A 79-residue minibinder for a haloacid dehalogenase

The starting design was a helical minibinder set against the haloacid dehalogenase of Candidatus Amesbacteria. All structures described here were modelled, and the effects on binding were predicted from those models rather than measured.

Target sequence: MTQAFIFDLSYTLLFPKDDNYSSVLNDLYRSLSGSRENYDFWEFFKLNHELLDIIGALKPRYPLYVFTSGSIHENPVLKVILDQYFTQVFSAQKDNLPKDKSASYIYLSRIIALRPNEILFIDDQPANITAASAAGINAVLYGSFDKIKKYLSVFMK

Starting binder sequence: SPKPVLTLRAARLLVEDARRMGIPEENLRELNEAIEQGKREAGPDGDDADVDLFAGNPDLKRKFVRRFVERVDEHEKQQ

Predicted complex (target, then binder):
């Protein structure tokens, strides 16, 4: 039975403010950080507030985690928000955990102290879903909020 | 130091997993020492006590994780 949830950050919880931007979100973050000493983070990024509302309802009952590729989660205004919802944020870059290798998800299951089949992982990248599934994790592709809402509703009862 | 994310129970399982994947004992020595120190310090929490498995050493953590991922990946390719 599911005992914990892991969410991707880019294109799951955090999106570019410009709907026409479709490239790597961590590259946008790196570009802004390198060219501007201070900028308004929310001018360029937006949160998936609908998903965060569901995550907020899950928080009293389940440990919740983020597994991200880069370092955007370390931005101070974003970190304050993530810390309200999530027990820990794991990073492929910072922790040497490539998201497309099943070994990374085995490692995470040990860190979380749960069997892989007790973890639900949500990510927008099919390769990451395949890797998590190969480790025995229940992995669900984030395609749209409506589909994820329906899937997550069973854990809110 | 970073907040520990591991209980003694979880740390032992991770090291046993690493051993099963063929990581040599010489590369597990510091982790085994941290687990033994954690056991001495655990008190009433027992196996639920937190342990700093990597002794606050980011280089030790990065080397271990890289080696662990490599060994698991190699093991899966042989399946």

The binder's helix 3 supplied most of the interface. Its Val65 lay against target Asn96, Leu97 and Tyr107, Phe68 against target Ile106 and Tyr107, Val69 against target Pro98 and Ala103, and Val72 against target Ala103. Around this nonpolar strip, binder Lys61 formed a salt bridge with target Asp95, Arg62 a backbone hydrogen bond to target Asn96, and Glu76 a hydrogen bond to target Ser102. From helix 1, Leu14 rested on target Tyr107 and Arg110, and Asp17 paired with that arginine. Binder Leu6, in the N-terminal loop, met target Ile111. This design was the first parent, and a mutant replaced the parent only when predicted to bind better.

1. Once Val5Arg and Leu6Met were introduced together, binding was expected to stay level with the parent. In the binder's loop, arginine only grazed target Ile111, as valine had, while methionine took over leucine's packing on that residue, a conservative exchange of similarly sized nonpolar side chains. Binder Arg62 lost its backbone hydrogen bond to target Asn96 with no evident net cost.

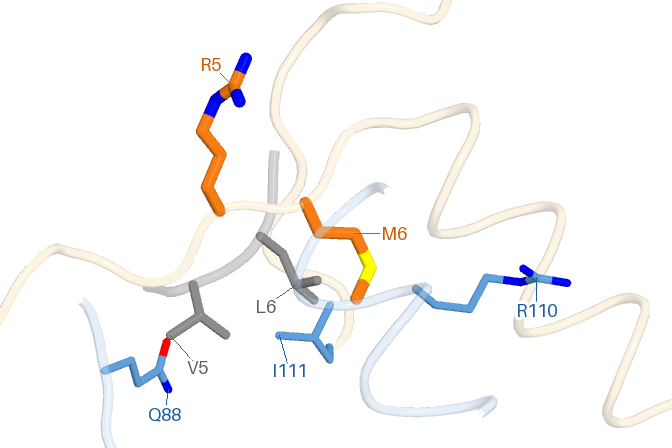
Leu6Met and Val5Arg are shown with target Gln88, Arg110 and Ile111, with old side chains in gray, new ones in orange and target residues in blue. Throughout, dashed lines are the polar contacts of just the one model drawn; a bond that most other predictions lack is treated as absent in the text.

2. For Asp73Asn, the prediction was weaker binding. The aspartate in helix 3 had only brushed target Lys101, and the mutant could not be placed reliably on the target. Removing a negative charge near a lysine may have cost an attraction that needs little direct contact.

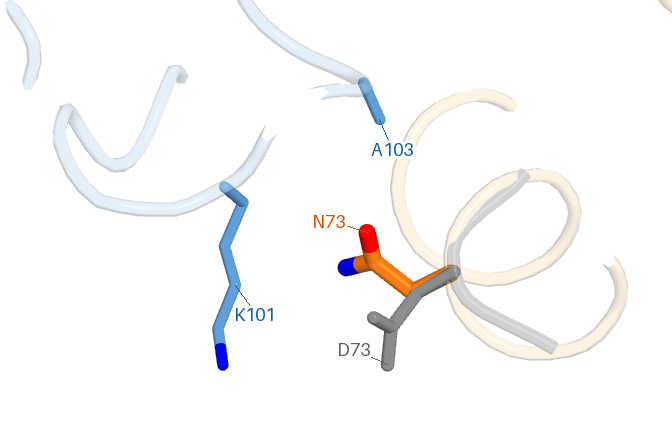
Asp73Asn is shown with target Lys101 and Ala103.

3. The Val69Met mutation left predicted affinity about the same. The longer side chain in helix 3 kept target Ala103 but traded target Pro98 for Ser104, and binder Val65 lost its packing on target Asn96 and Leu97. Methionine seemed to redistribute the packing without improving it.

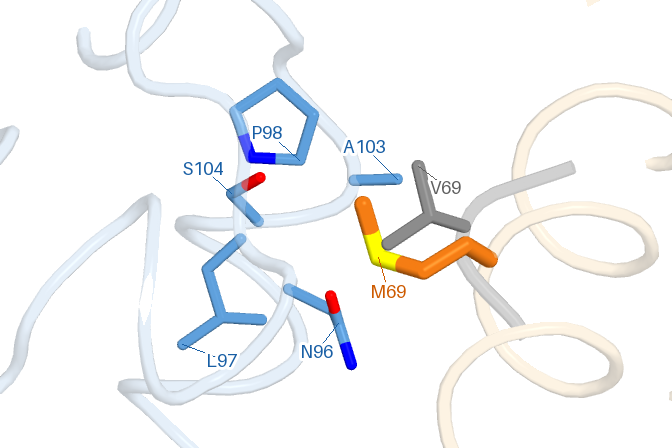
Val69Met is shown with target Asn96, Leu97, Pro98, Ala103 and Ser104.

4. With Phe64Met in place, binding was expected to fall below the parent's. The phenylalanine in helix 3 had made only glancing contact with target Tyr107, yet the mutant had no dependable bound arrangement. The rigid ring may have supported the binder's own packing in a way that flexible methionine could not.

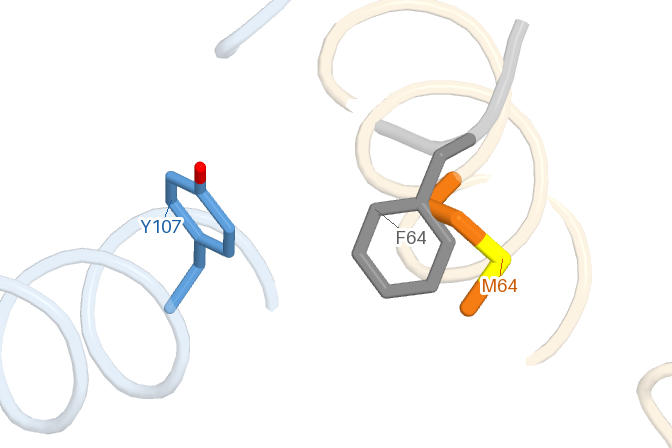
Phe64Met is shown with target Tyr107.

5. For Val5Arg alone, the prediction was roughly unchanged binding. Valine's faint touch on target Ile111 disappeared, and arginine found no lasting partner, suggesting that this loop position contributed little.

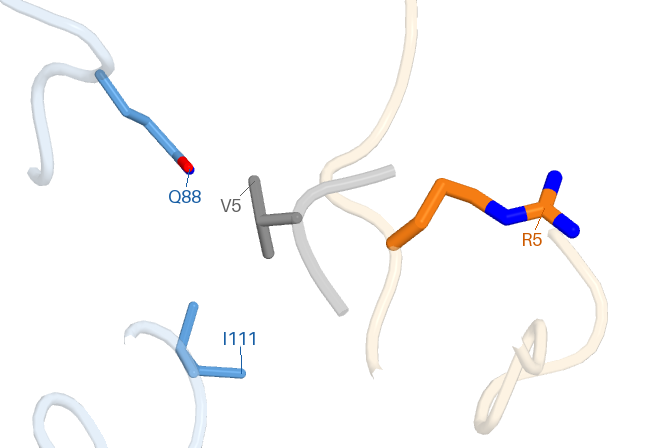
Val5Arg is shown with target Gln88 and Ile111.

6. The Gly38Ala mutation spared predicted affinity. Neither residue at this helix 2 position engaged the target. Alanine generally favors a helix more than glycine does, but no benefit showed here.

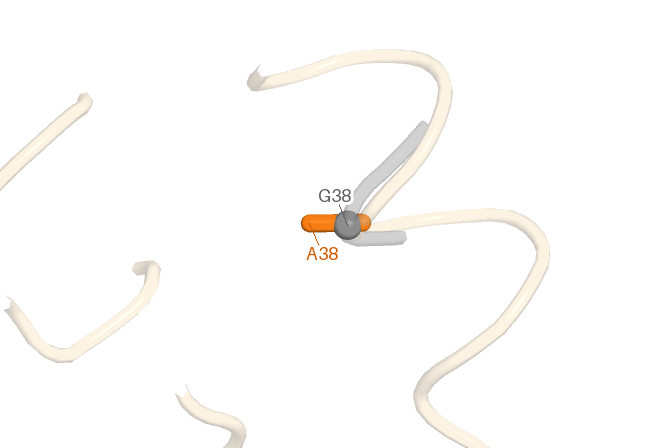
Gly38Ala is shown, with no target residue near enough to draw.

7. Once Arg20Lys was made, binding was expected to match the parent's. The exchange preserved a positive charge in helix 1, and neither side chain held a steady contact with the target.

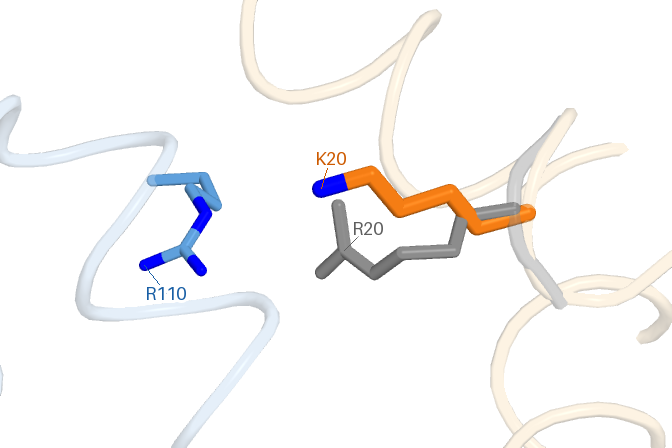
Arg20Lys is shown with target Arg110.

8. For Leu6Ala, the prediction was far stronger binding, and this mutant became the parent. Alanine still packed against target Ile111, and new packing appeared elsewhere: binder Ala10 on target Ala113, binder Arg66 on target Asn96, and binder Val72 on target Ile106. Since bulky methionine had behaved like leucine, a plausible reading is that a small side chain in this loop let the helices settle closer to the target.

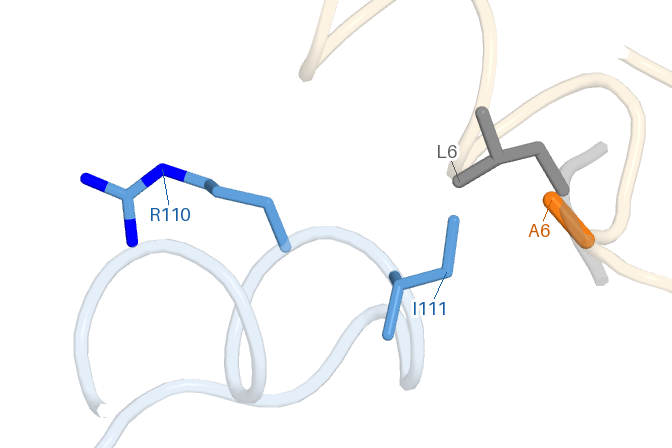
Leu6Ala is shown with target Arg110 and Ile111.

9. The Arg66Gln mutation made little difference to predicted affinity. Glutamine in helix 3 leaned on target Asn96 as arginine had, while binder Val5 lost packing on target Ile111. The contact from position 66 apparently did not need a positive charge.

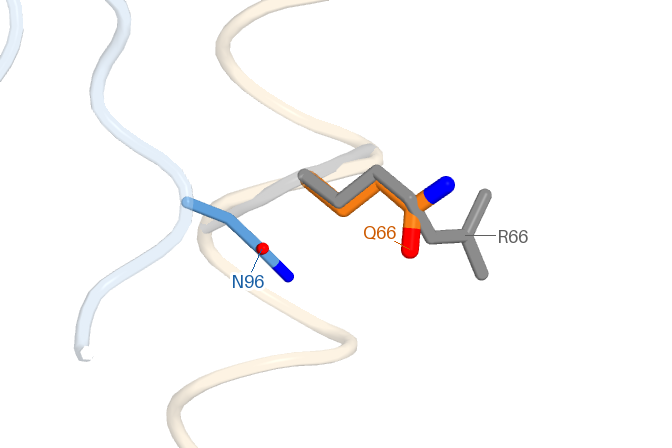
Arg66Gln is shown with target Asn96.

10. With Met21Leu added, binding was expected to increase, and the mutation was carried forward alongside Leu6Ala. Neither residue at this helix 1 position made lasting contact with the target. Binder Arg20 no longer sat near the like charge of target Arg110, although packing was lost between binder Asp17 and target Arg110, and between binder Val69 and target Pro98. Leucine may have adjusted the helix and eased that repulsion indirectly.

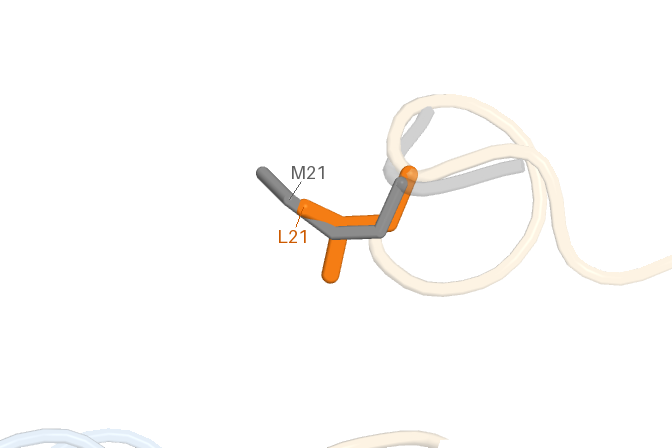
Met21Leu is shown, with no target residue near enough to draw.

11. For Gln78Ala, the prediction was binding much like the parent's. At the end of helix 3, glutamine had no stable target contact to lose, and alanine made none.

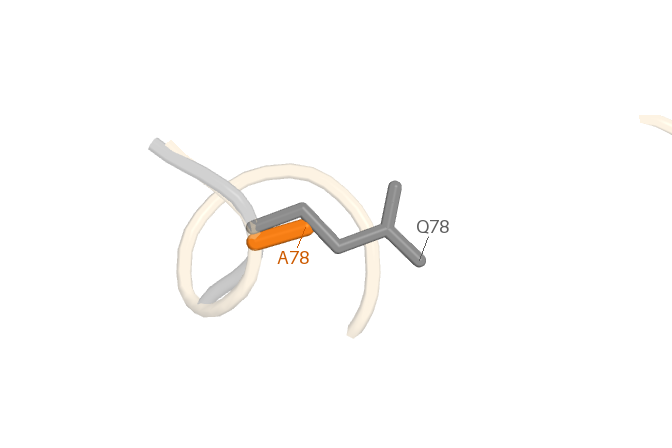
Gln78Ala is shown, with no target residue within drawing range.

12. The Glu41Gln mutation left predicted affinity level. It removed a charge from helix 2 at a position that stayed off the interface. Binder Arg9 gained packing on target Ala113 and binder Asp17 on target Arg110, but these additions brought no clear advantage.

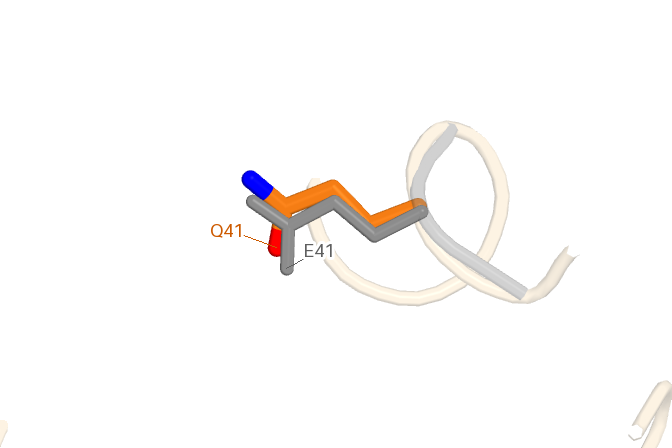
Glu41Gln is shown, with no target residue close enough to include.

13. Once Leu14Met and Arg66Ser were combined, binding was expected to decrease. Methionine in helix 1 kept leucine's contacts with target Tyr107 and Arg110 and also reached target Ile111, while serine in helix 3 still touched target Asn96. Binder Arg62, however, lost a hydrogen bond to that asparagine. This loss may have outweighed the added packing, though neither mutation could be blamed individually.

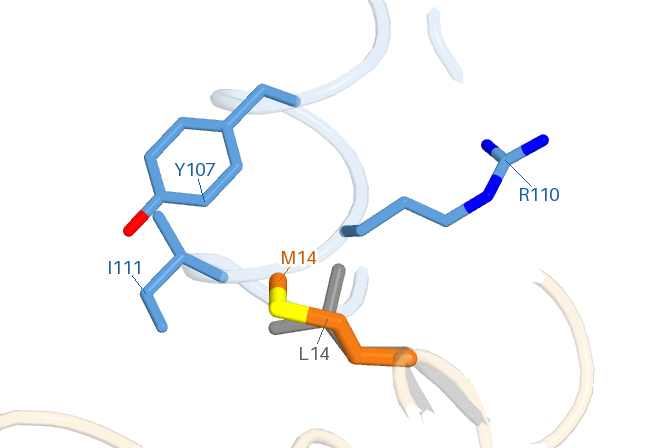
Leu14Met is shown with target Tyr107, Arg110 and Ile111.

14. For Leu14Trp with Arg62Leu, the prediction was far weaker binding. In the parent, Leu14 had rested on target Tyr107 and Arg110, and Arg62 had hydrogen-bonded to target Asn96 and to the backbone of target Gln93 and Lys94. The mutant yielded no trustworthy placement. A leucine side chain cannot donate hydrogen bonds, and tryptophan may have crowded the target helix, so either change or both could have been responsible.

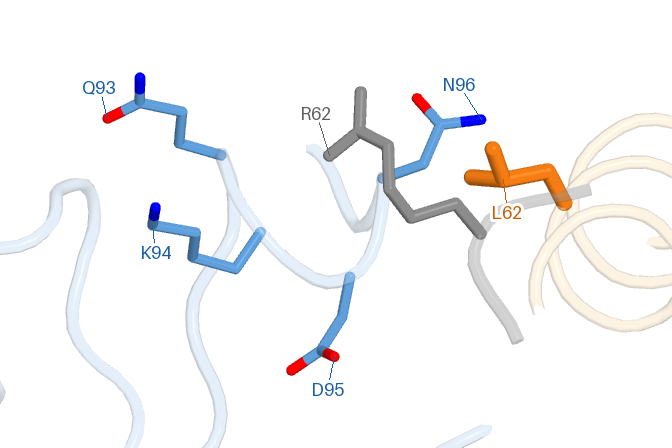
Arg62Leu is shown with target Gln93, Lys94, Asp95 and Asn96.

15. The Arg67Phe mutation severely compromised predicted affinity. Neither residue at this helix 3 position held on to the target, and the contact gained, a salt bridge from binder Asp73 to target Lys101, would ordinarily be favorable. The contacts did not explain this result.

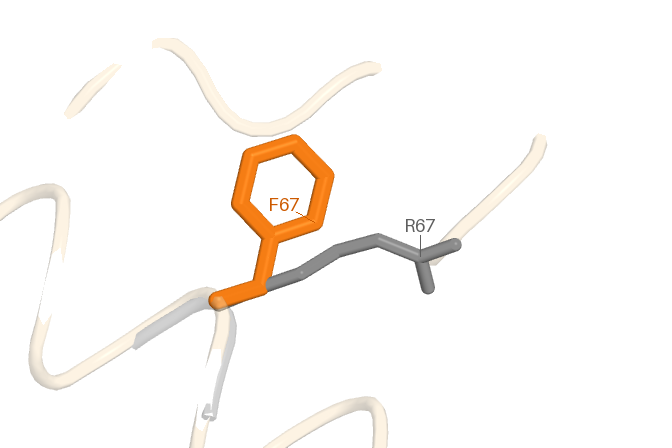
Arg67Phe is shown, with no target residue near enough to draw.

16. With Ile23Val in place, binding was expected to drop. This binder loop position had no steady target contact before or after, so the interface offered no explanation. The shorter side chain may have loosened packing within the binder.

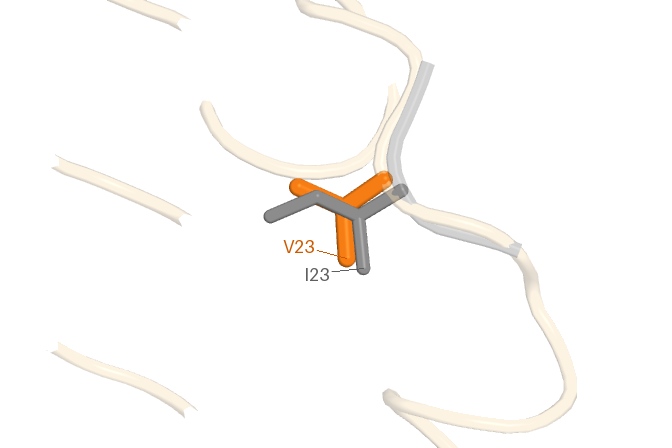
Ile23Val is shown, with no target residue within drawing range.

17. For Phe64Tyr with Val72Met, the prediction was stronger binding, and both helix 3 mutations passed into the parent. Tyrosine kept an aromatic ring just grazing target Tyr107, and methionine covered target Ala103 and Ile106 as valine had. On helix 1, binder Arg9 gained packing on target Ala113, and binder Leu13 on target Arg110 and Ala113. The binder may have seated itself more fully, but this mutant alone could not apportion the credit.

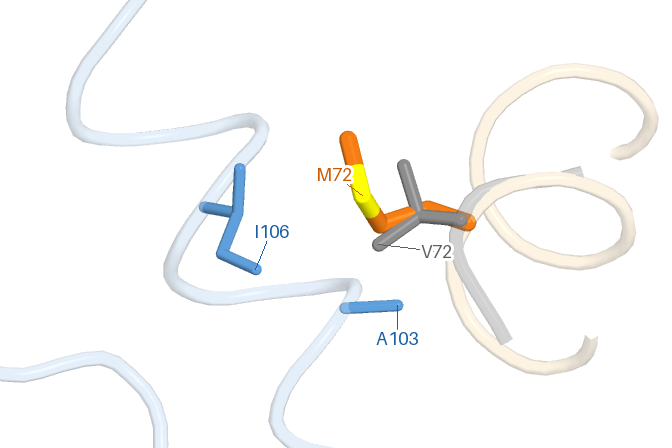
Val72Met is shown with target Ala103 and Ile106.

18. The Met72Val mutation, a reversion that left Tyr64 in place, sharply reduced predicted affinity, so methionine was retained. Valine touched target Ala103 but no longer reached target Ile106, and new packing of binder Phe68 on that isoleucine did not compensate. Methionine's longer reach therefore appeared important, at least alongside binder Tyr64.

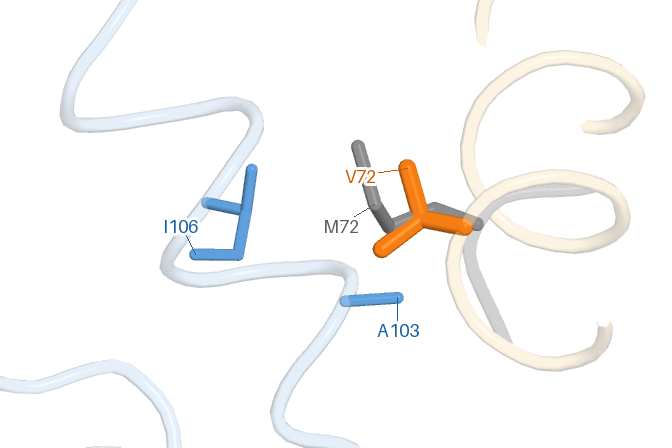
Met72Val is shown with target Ala103 and Ile106.

The best design was mutant 17, which carried Leu6Ala, Met21Leu, Phe64Tyr and Val72Met. It was predicted to bind far better than the starting design, and its interface was modelled with confidence.

Final binder sequence: SPKPVATLRAARLLVEDARRLGIPEENLRELNEAIEQGKREAGPDGDDADVDLFAGNPDLKRKYVRRFVERMDEHEKQQ

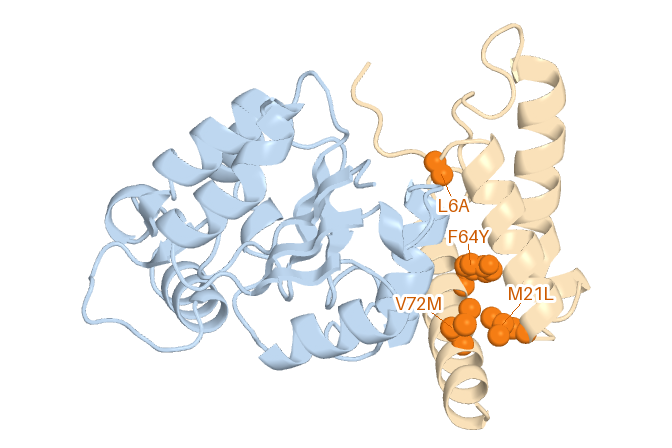
The whole final complex is shown with the target in pale blue, the binder in pale orange and the side chains that differ from the start as orange spheres.

For this target, the predictions favored a nonpolar binder face laid along the target helix that carries Ala103, Ile106, Tyr107, Arg110 and Ile111, and over the loop before it. Binder Val65, Phe68, Val69 and Met72 supplied that face, with Leu13 and Leu14 alongside. The preferred size depended on the position: a small alanine at binder position 6 against target Ile111, and a long methionine at 72 spanning target Ala103 and Ile106.

Around that face, the favored design had complementary polar groups. Binder Lys61, Asp17 and Asp73 formed salt bridges with target Asp95, Arg110 and Lys101, respectively, while binder Arg62 hydrogen-bonded to the target loop around Asn96, and binder Glu76 to target Ser102.

Binder positions with little or no target contact mattered too, with the predictions preferring leucine at 21, isoleucine at 23, an aromatic ring at 64 and arginine over phenylalanine at 67. They argued against leucine-sized bulk at 6, a return to valine at 72, neutralizing Asp73 to asparagine, and the paired replacements of Leu14 with Arg62 or Arg66.